# Side-chain changes in a minibinder against riboflavin kinase

Target, riboflavin kinase (possibly one domain of it): MDAEHYVRASPAEVVRLSGVVSSGLGRAHVFMSQKHYQTQFKRVLGVGAWPGTLNVDLPEECLEEYGSLRVSAGLDEGDASTEPEPQRIDGFERDGRSFGGATAFVARISRDEGSWVDCAVLIPDLTRHTQTAEVISGTFLREGLPCEDGDVVQIELS

Starting binder, 84 residues: NKKVFVFEAIDEGFKGFNKEFFKLLMKVTELFEEKIEKNPKMSKKEKKKLLKKLLKEEAKKYPVTKKQVKLALEFLEEIFGLDQ

Predicted starting complex, target first:
Amino acid sequence: MDAEHYVRASPAEVVRLSGVVSSGLGRAHVFMSQKHYQTQFKRVLGVGAWPGTLNVDLPEECLEEYGSLRVSAGLDEGDASTEPEPQRIDGFERDGRSFGGATAFVARISRDEGSWVDCAVLIPDLTRHTQTAEVISGTFLREGLPCEDGDVVQIELS
Amino acid sequence: NKKVFVFEAIDEGFKGFNKEFFKLLMKVTELFEEKIEKNPKMSKKEKKKLLKKLLKEEAKKYPVTKKQVKLALEFLEEIFGLDQ
Repeated sequence: MDAEHYVRASPAEVVRLSGVVSSGLGRAHVFMSQKHYQTQFKRVLGVGAWPGTLNVDLPEECLEEYGSLRVSAGLDEGDASTEPEPQRIDGFERDGRSFGGATAFVARISRDEGSWVDCAVLIPDLTRHTQTAEVISGTFLREGLPCEDGDVVQIELS
Repeated sequence: NKKVFVFEAIDEGFKGFNKEFFKLLMKVTELFEEKIEKNPKMSKKEKKKLLKKLLKEEAKKYPVTKKQVKLALEFLEEIFGLDQ
């Protein structure tokens, strides 16, 4: 990534995911609002992260590409790609509690492909998801896109 | 028993959450972390009282329900190990 702008991927080299916005059934267990995470998200996103995620359920045709992200994140065996470049979010320990790490992939997200919002795809180290992408952003994506459950969104990773 | 949190953030679409709830959580987390860093000898009981005070005071500034304030307290107590 040392060669600046002309090394930027063309549309043909961009990893793309498309899927359906969904909501989880359970409550979250970790607040991204903690300073340890926010400092790292600011590095990845350029701004502090909104302390919530947008869940995007991926169709079958996207699972090979999502699987490549899992390989790049170190979760699954396989030939790791150099693109998109994984960005590390380190976990931490506090008072006998362990807070997990994750791998982030800088991206942009859109509902209609006419307006894009900066984001990152987040793959936690101990994630159970193999078919749902978690998306973080500096904004509340349900208002920023906007979107609601059932809407199709597009994600382009850089 | 050591509790391990898989990195999971709050789902934006989870029922009962709105933008103001997230703002409240972020602000109280910031204030609480700042105060406990400045008072490292604070007991668990004292931390619990501080958290409740901060949340009660900050919740007045956000259009959140009593149910949302209760939920915020539960989340924050869990994160900071005050839920016993």

The binder's N-terminal loop runs across the target and forms backbone hydrogen bonds with target Ser98, Gly100 and Thr53. Its first helix lies along target Trp50, Pro51 and Ser33, and its third meets target Val30, Phe31 and Arg94. All structures and outcomes here are computed predictions, untested by experiment.

Each candidate is made from, and compared with, the best design so far, called the baseline.

## Ile10His, Asp11Thr and Glu12Phe

Checked in silico, histidine in place of Ile10, threonine in place of Asp11 and phenylalanine in place of Glu12 look like a downgrade. The original residues hydrogen-bond to target Thr53, Asn55, Leu141 and Arg142. Those bonds disappear: His10 pairs with the backbone of target Gly24 instead, while Thr11 and Phe12 only graze the surface. The loop seems to lose its anchorage, and the starting design remains the baseline.

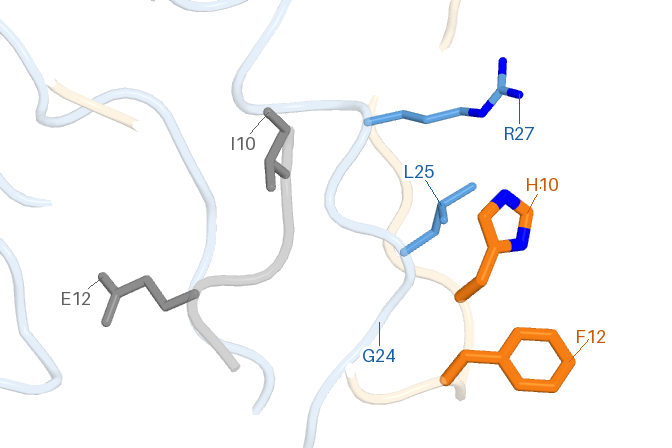
Glu12Phe and Ile10His near target Gly24, Leu25 and Arg27, with the old binder laid onto the new pose, old side chains gray, new ones orange and target residues blue. These views use one predicted model apiece and draw its polar contacts as dashes; the text counts only contacts that most of the models share.

## Phe7Met, Ala9Gly and Ile79Met

Methionine in place of Phe7, glycine in place of Ala9 and methionine in place of Ile79 produce tighter predicted binding than the baseline. Met7 keeps the ring's contacts with target Tyr37, Phe41 and Leu122 and also reaches Ile89 and Ala102, so a flexible chain may suit this hydrophobic pocket better. Next to Gly9, binder Ile10 gains a backbone bond to target His29, while Met79 stays against target Val30 and Phe31. No single change can take the credit, and all three carry forward.

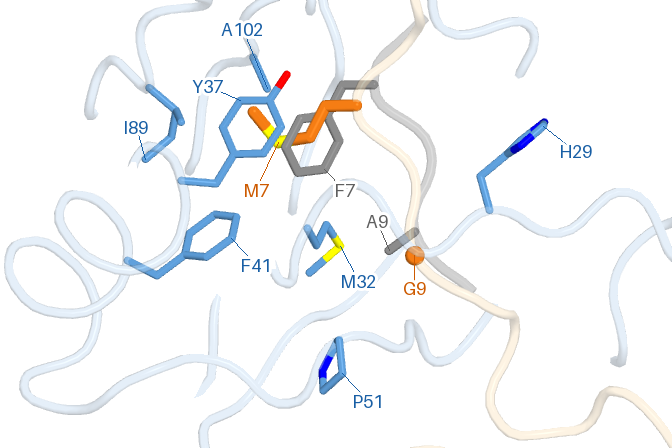
Phe7Met and Ala9Gly among target His29, Met32, Tyr37, Phe41 and Ile89.

## Phe5Tyr and Glu12Gln

With tyrosine in place of Phe5 and glutamine in place of Glu12, the binder's hold is expected to tighten. Tyr5 repeats phenylalanine's contacts. Gln12 keeps the bonds to target Thr53, Leu141 and Arg142 and adds one to the backbone of Gly52. An amide can donate a hydrogen bond where a carboxylate cannot, which may explain the gain, though Tyr5 could contribute. Both join the baseline.

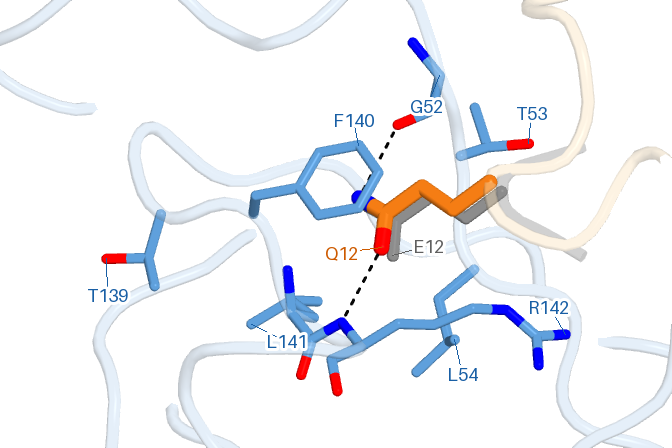
Glu12Gln beside target Gly52, Thr53, Phe140, Leu141 and Arg142.

## Glu33His and Phe75Tyr

Against the baseline, histidine in place of Glu33 with tyrosine in place of Phe75 is predicted to be worse. Glu33 forms a salt bridge with target Arg94 and hydrogen-bonds to the backbone of target Lys35, whereas His33 merely brushes the arginine. Tyr75 keeps target Val30 but loses Ala28. The missing charge pair is a plausible cause, and neither change is kept.

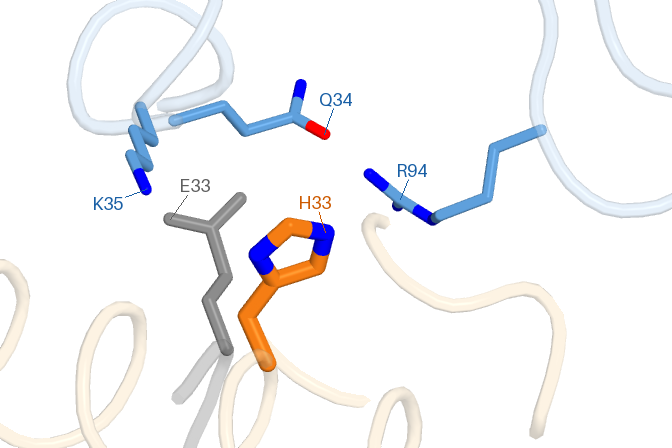
Glu33His with target Gln34, Lys35 and Arg94.

## Lys2Gln, Glu8Asp and Lys19Tyr

The candidate with glutamine in place of Lys2, aspartate in place of Glu8 and tyrosine in place of Lys19 is modelled to bind more weakly. Tyr19 still lies against target Trp50 and Phe140 but cannot replace lysine's salt bridge to Glu143. Asp8 brings its negative charge close to target Glu134, and position 2 has little contact either way. Either electrostatic change could be responsible, and the baseline stands.

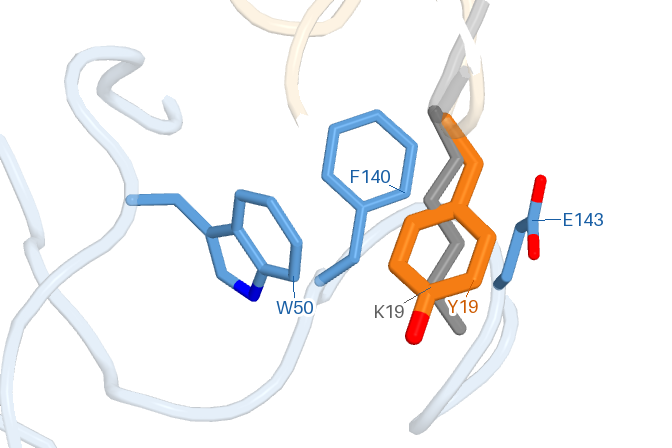
Lys19Tyr against target Trp50, Phe140 and Glu143.

## Thr29Leu and Met79Tyr

Leucine in place of Thr29 and tyrosine in place of Met79 look like a large downgrade in silico. Leucine has no hydroxyl to continue threonine's hydrogen bond to target Ser33, and Tyr79 loses methionine's contact with target Phe31. Binder Asp11 also loses its salt bridge to target Arg142, suggesting that the disturbance spreads. Both changes are dropped.

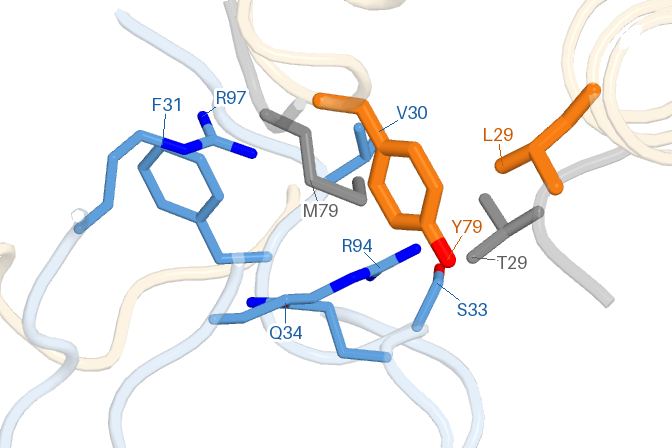
Met79Tyr and Thr29Leu around target Val30, Phe31, Ser33 and Gln34.

## Val6His, Glu8Gly and Ile10Leu

Histidine in place of Val6, glycine in place of Glu8 and leucine in place of Ile10 produce about the same predicted binding. His6 touches target Pro124 and Leu126 as valine does, and position 8 remains peripheral. Leu10 retains target Ala28 and Val30, though a backbone bond to Pro51 goes. The mostly preserved contacts fit the outcome, and the baseline is unchanged.

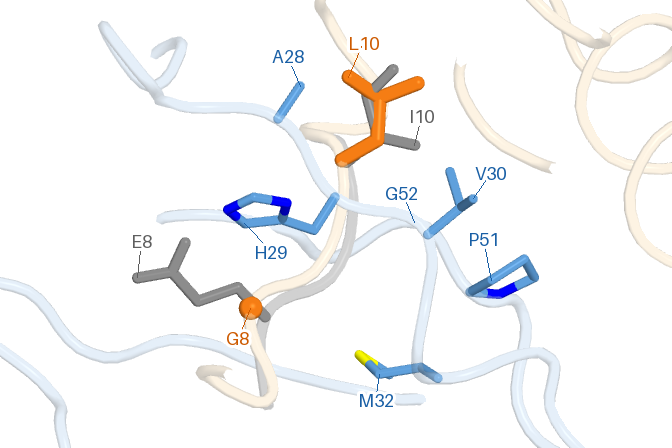
Ile10Leu and Glu8Gly near target Ala28, His29, Val30 and Pro51.

## Phe22Ile and Glu37Gly

Given isoleucine in place of Phe22 and glycine in place of Glu37, the binder's hold is predicted to loosen. Phe22 spans target Trp50, Pro51, Gly52 and Phe140, but the smaller isoleucine reaches only Trp50 and Pro51. Gly37 gives up a salt bridge to target Lys35, and glycine also tends to destabilize helices. Either change could account for the loss, and neither carries forward.

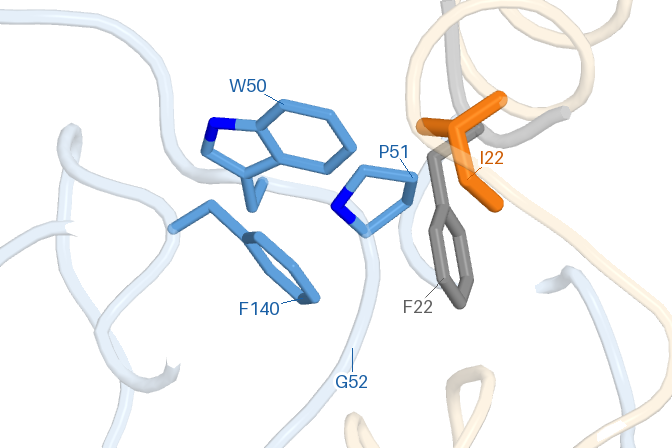
Phe22Ile facing target Trp50, Pro51, Gly52 and Phe140.

## Lys2Ile, Val6His and Met26Leu

Isoleucine in place of Lys2, histidine in place of Val6 and leucine in place of Met26 compute as roughly equivalent to the baseline. Ile2 picks up target Ser98, and His6 trades contact with target Pro124 for a hydrogen bond to the Leu126 backbone. Leu26 covers target Ser33 and Pro51 as methionine does and adds Gln38. The new contacts bring no evident net benefit, so the baseline stays.

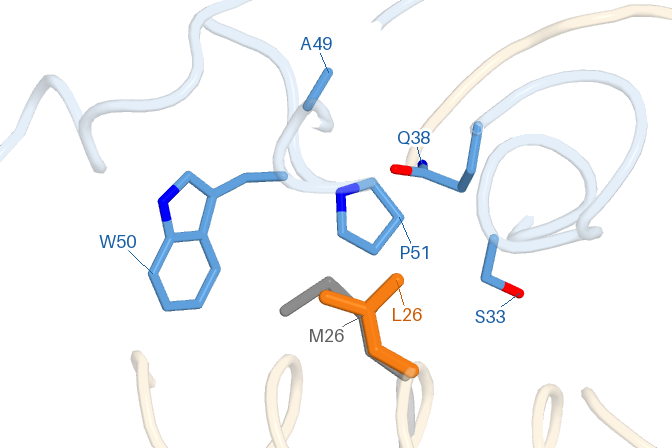
Met26Leu beside target Ser33, Gln38, Trp50 and Pro51.

## Met7Tyr and Glu33Asn

With tyrosine in place of Met7 and asparagine in place of Glu33, this candidate is predicted to bind far more weakly and is discarded. It cannot be placed reliably on the target, so there are no new contacts to read. Judging from the baseline, tyrosine may fit Met7's hydrophobic pocket poorly, and neutral asparagine cannot form the salt bridge to target Arg94.

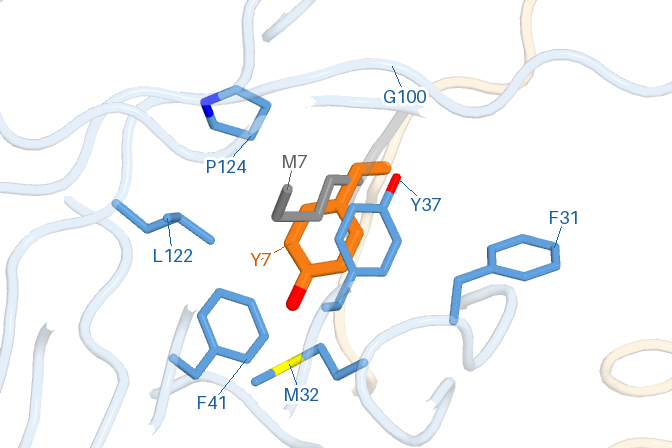
Met7Tyr with target Met32, Tyr37, Phe41 and Leu122.

## Glu8Asp, Met26Tyr and Glu74Asp

In silico, aspartate in place of Glu8, tyrosine in place of Met26 and aspartate in place of Glu74 look like a downgrade. Asp8 again sits near target Glu134, consistent with charge repulsion. Tyr26 touches target Gln38 but abandons methionine's contacts with Ser33 and Pro51, a second possible cost. Position 74 has no stable contact before or after, and none of the changes is kept.

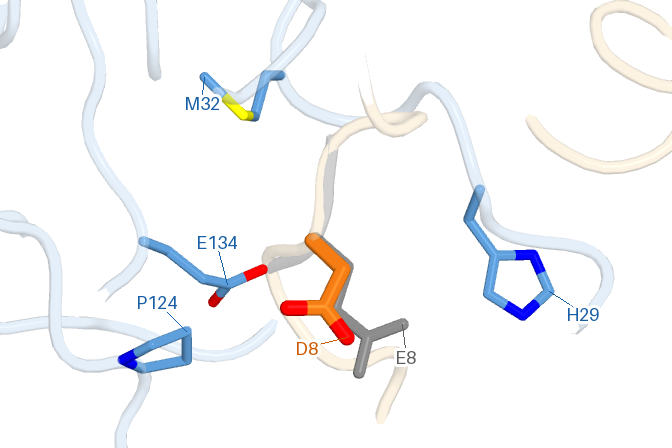
Glu8Asp near target His29, Met32, Pro124 and Glu134.

## Asp11Lys and Glu33Trp

Lysine in place of Asp11 and tryptophan in place of Glu33 produce much looser predicted binding. Lys11 loses aspartate's hydrogen bonds to target Gly24 and Asn55 and its salt bridge to Arg142. Trp33 rests against target Gln34 and Arg94 without glutamate's polar bonds. Contact alone apparently cannot replace acids paired with arginines, and the baseline stands.

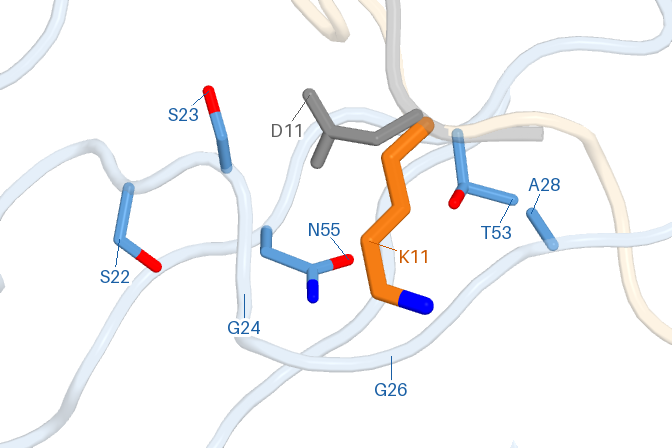
Asp11Lys among target Ser23, Gly24, Thr53 and Asn55.

## Gln12Tyr, Gly13Tyr and Phe22His

With tyrosine in place of both Gln12 and Gly13, and histidine in place of Phe22, the binder's hold is expected to loosen sharply. No dependable bound arrangement emerges, so any explanation is tentative. The tyrosines may crowd the loop where Gln12 bonds to the target backbone, and histidine is a more polar partner for target Trp50 and Phe140. All three changes are dropped.

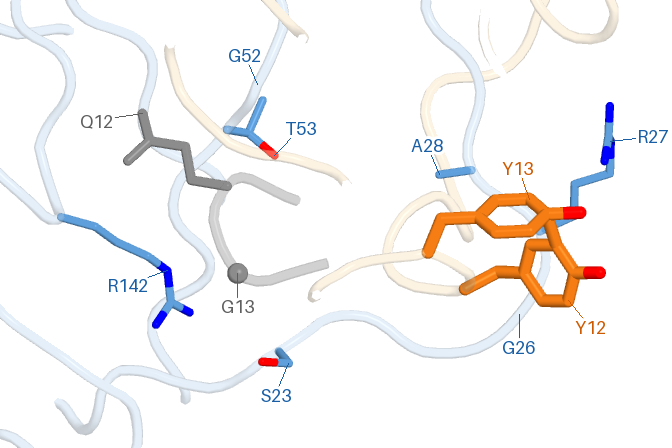
Gln12Tyr and Gly13Tyr laid onto the earlier design's pose, near target Ser23, Gly52, Thr53 and Arg142.

## Met7Gln, Ile10Thr and Met79Val

Glutamine in place of Met7, threonine in place of Ile10 and valine in place of Met79 compute as far worse than the baseline and are not kept. Gln7 leaves the hydrophobic pocket, probably because its amide is costly to bury. Thr10 bonds to target Gly26 and His29 but loses isoleucine's backbone pairing with Pro51 and Thr53. Val79 preserves methionine's contacts, which points toward the loop changes as the cause.

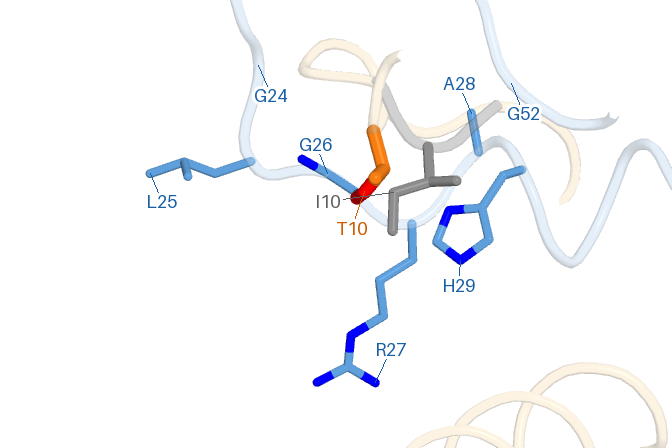
Ile10Thr beside target Gly26, Ala28, His29 and Gly52.

## Asp11Ser, Gln12Leu and Phe80Thr

The candidate with serine in place of Asp11, leucine in place of Gln12 and threonine in place of Phe80 is modelled to bind much more weakly. Its position on the target is too uncertain to interpret. Serine lacks the charge that pairs with target Arg142, leucine cannot make glutamine's side-chain hydrogen bonds, and threonine removes the ring lying against target Arg94. Any of these could matter, and the baseline remains.

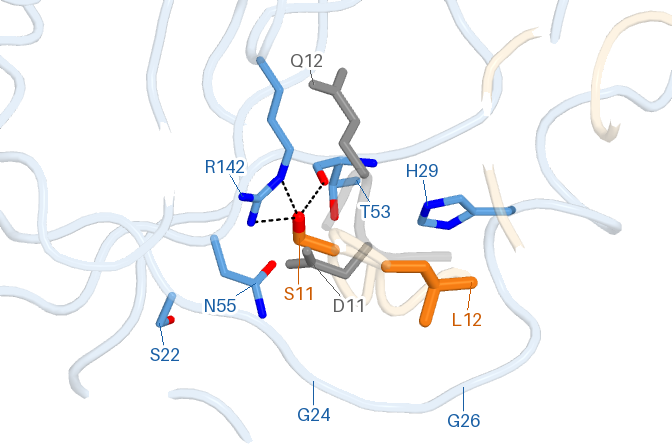
Asp11Ser and Gln12Leu with target Gly24, Thr53, Asn55 and Arg142.

## Glu8Phe and Thr29Leu

Checked computationally, phenylalanine in place of Glu8 and leucine in place of Thr29 look like a downgrade. Where glutamate hardly engages, Phe8 lies against target His29 and Phe31 and gains backbone bonds. Leu29, however, again loses the hydrogen bond to target Ser33. That loss may outweigh the new contacts, although Phe8 could carry its own cost. Neither is retained.

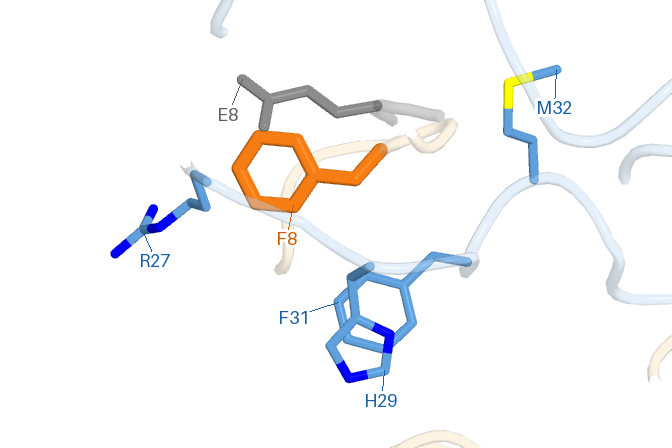
Glu8Phe near target Arg27, His29, Phe31 and Met32.

## Val6His, Glu8Gly and Phe14His

Histidine in place of Val6, glycine in place of Glu8 and histidine in place of Phe14 produce tighter predicted binding, and all carry forward. His6 keeps target Pro124 and Leu126, position 8 still only skims the surface, and position 14 has no stable contact either way. Binder Met7 exchanges target Phe41 for Met32. His6 and Gly8 come out even when combined with Leu10, so His14 may help or Leu10 may mask a benefit. The contacts do not explain the gain.

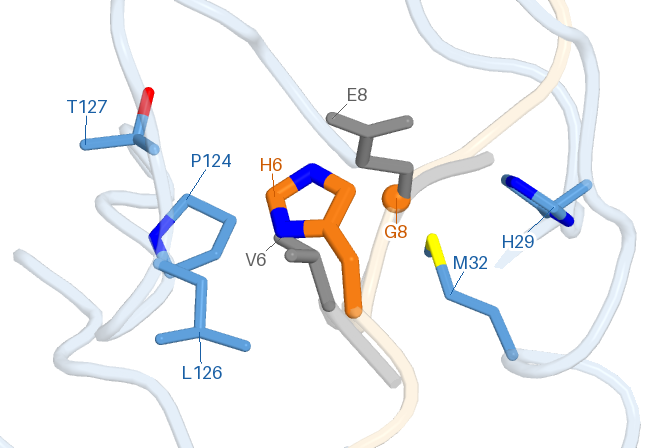
Val6His and Glu8Gly near target His29, Met32, Pro124 and Leu126.

## The resulting design

This last candidate is the best overall, predicted to be far better than the start, with a confidently modelled interface. It carries Tyr5, His6, Met7, Gly8, Gly9, Gln12, His14 and Met79.

Final binder: NKKVYHMGGIDQGHKGFNKEFFKLLMKVTELFEEKIEKNPKMSKKEKKKLLKKLLKEEAKKYPVTKKQVKLALEFLEEMFGLDQ

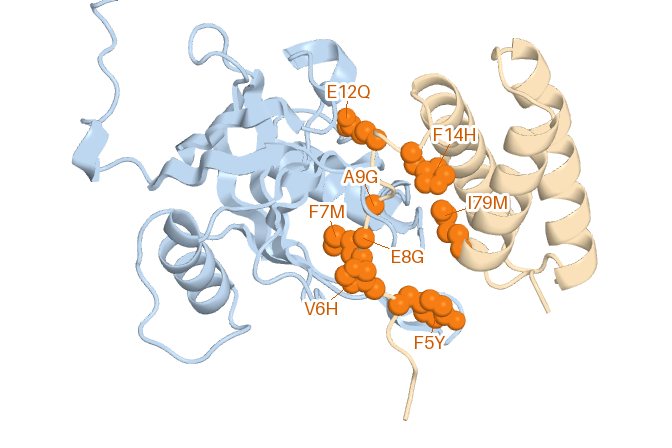
The whole final complex, with the target pale blue, the binder pale orange and side chains that differ from the start as orange spheres.

## What this target wants from a binder

Because the changes come in groups, preferences at single positions are inferences. The predictions favor a loop that pairs with the target backbone through binder positions 5, 10 and 12. Along it, they favor flexible, hydrophobic methionine at 7, an aliphatic residue at 10, aspartate at 11 for target Asn55 and Arg142, and glutamine at 12 for the target backbone at Gly52, Leu141 and Arg142.

On the binder's helices, they favor Phe22 against target Trp50 and Phe140, a hydroxyl at 29 for target Ser33, and a nonaromatic hydrophobe at 79 for target Val30 and Phe31. Charges are best kept complementary, with binder Lys19, Glu33 and Glu37 facing target Glu143, Arg94 and Lys35, respectively.

The predictions disfavor designs with tyrosine or glutamine at binder position 7, aspartate at 8, hydrophobic or aromatic residues at 12, or bulk in place of an existing salt bridge or hydrogen bond.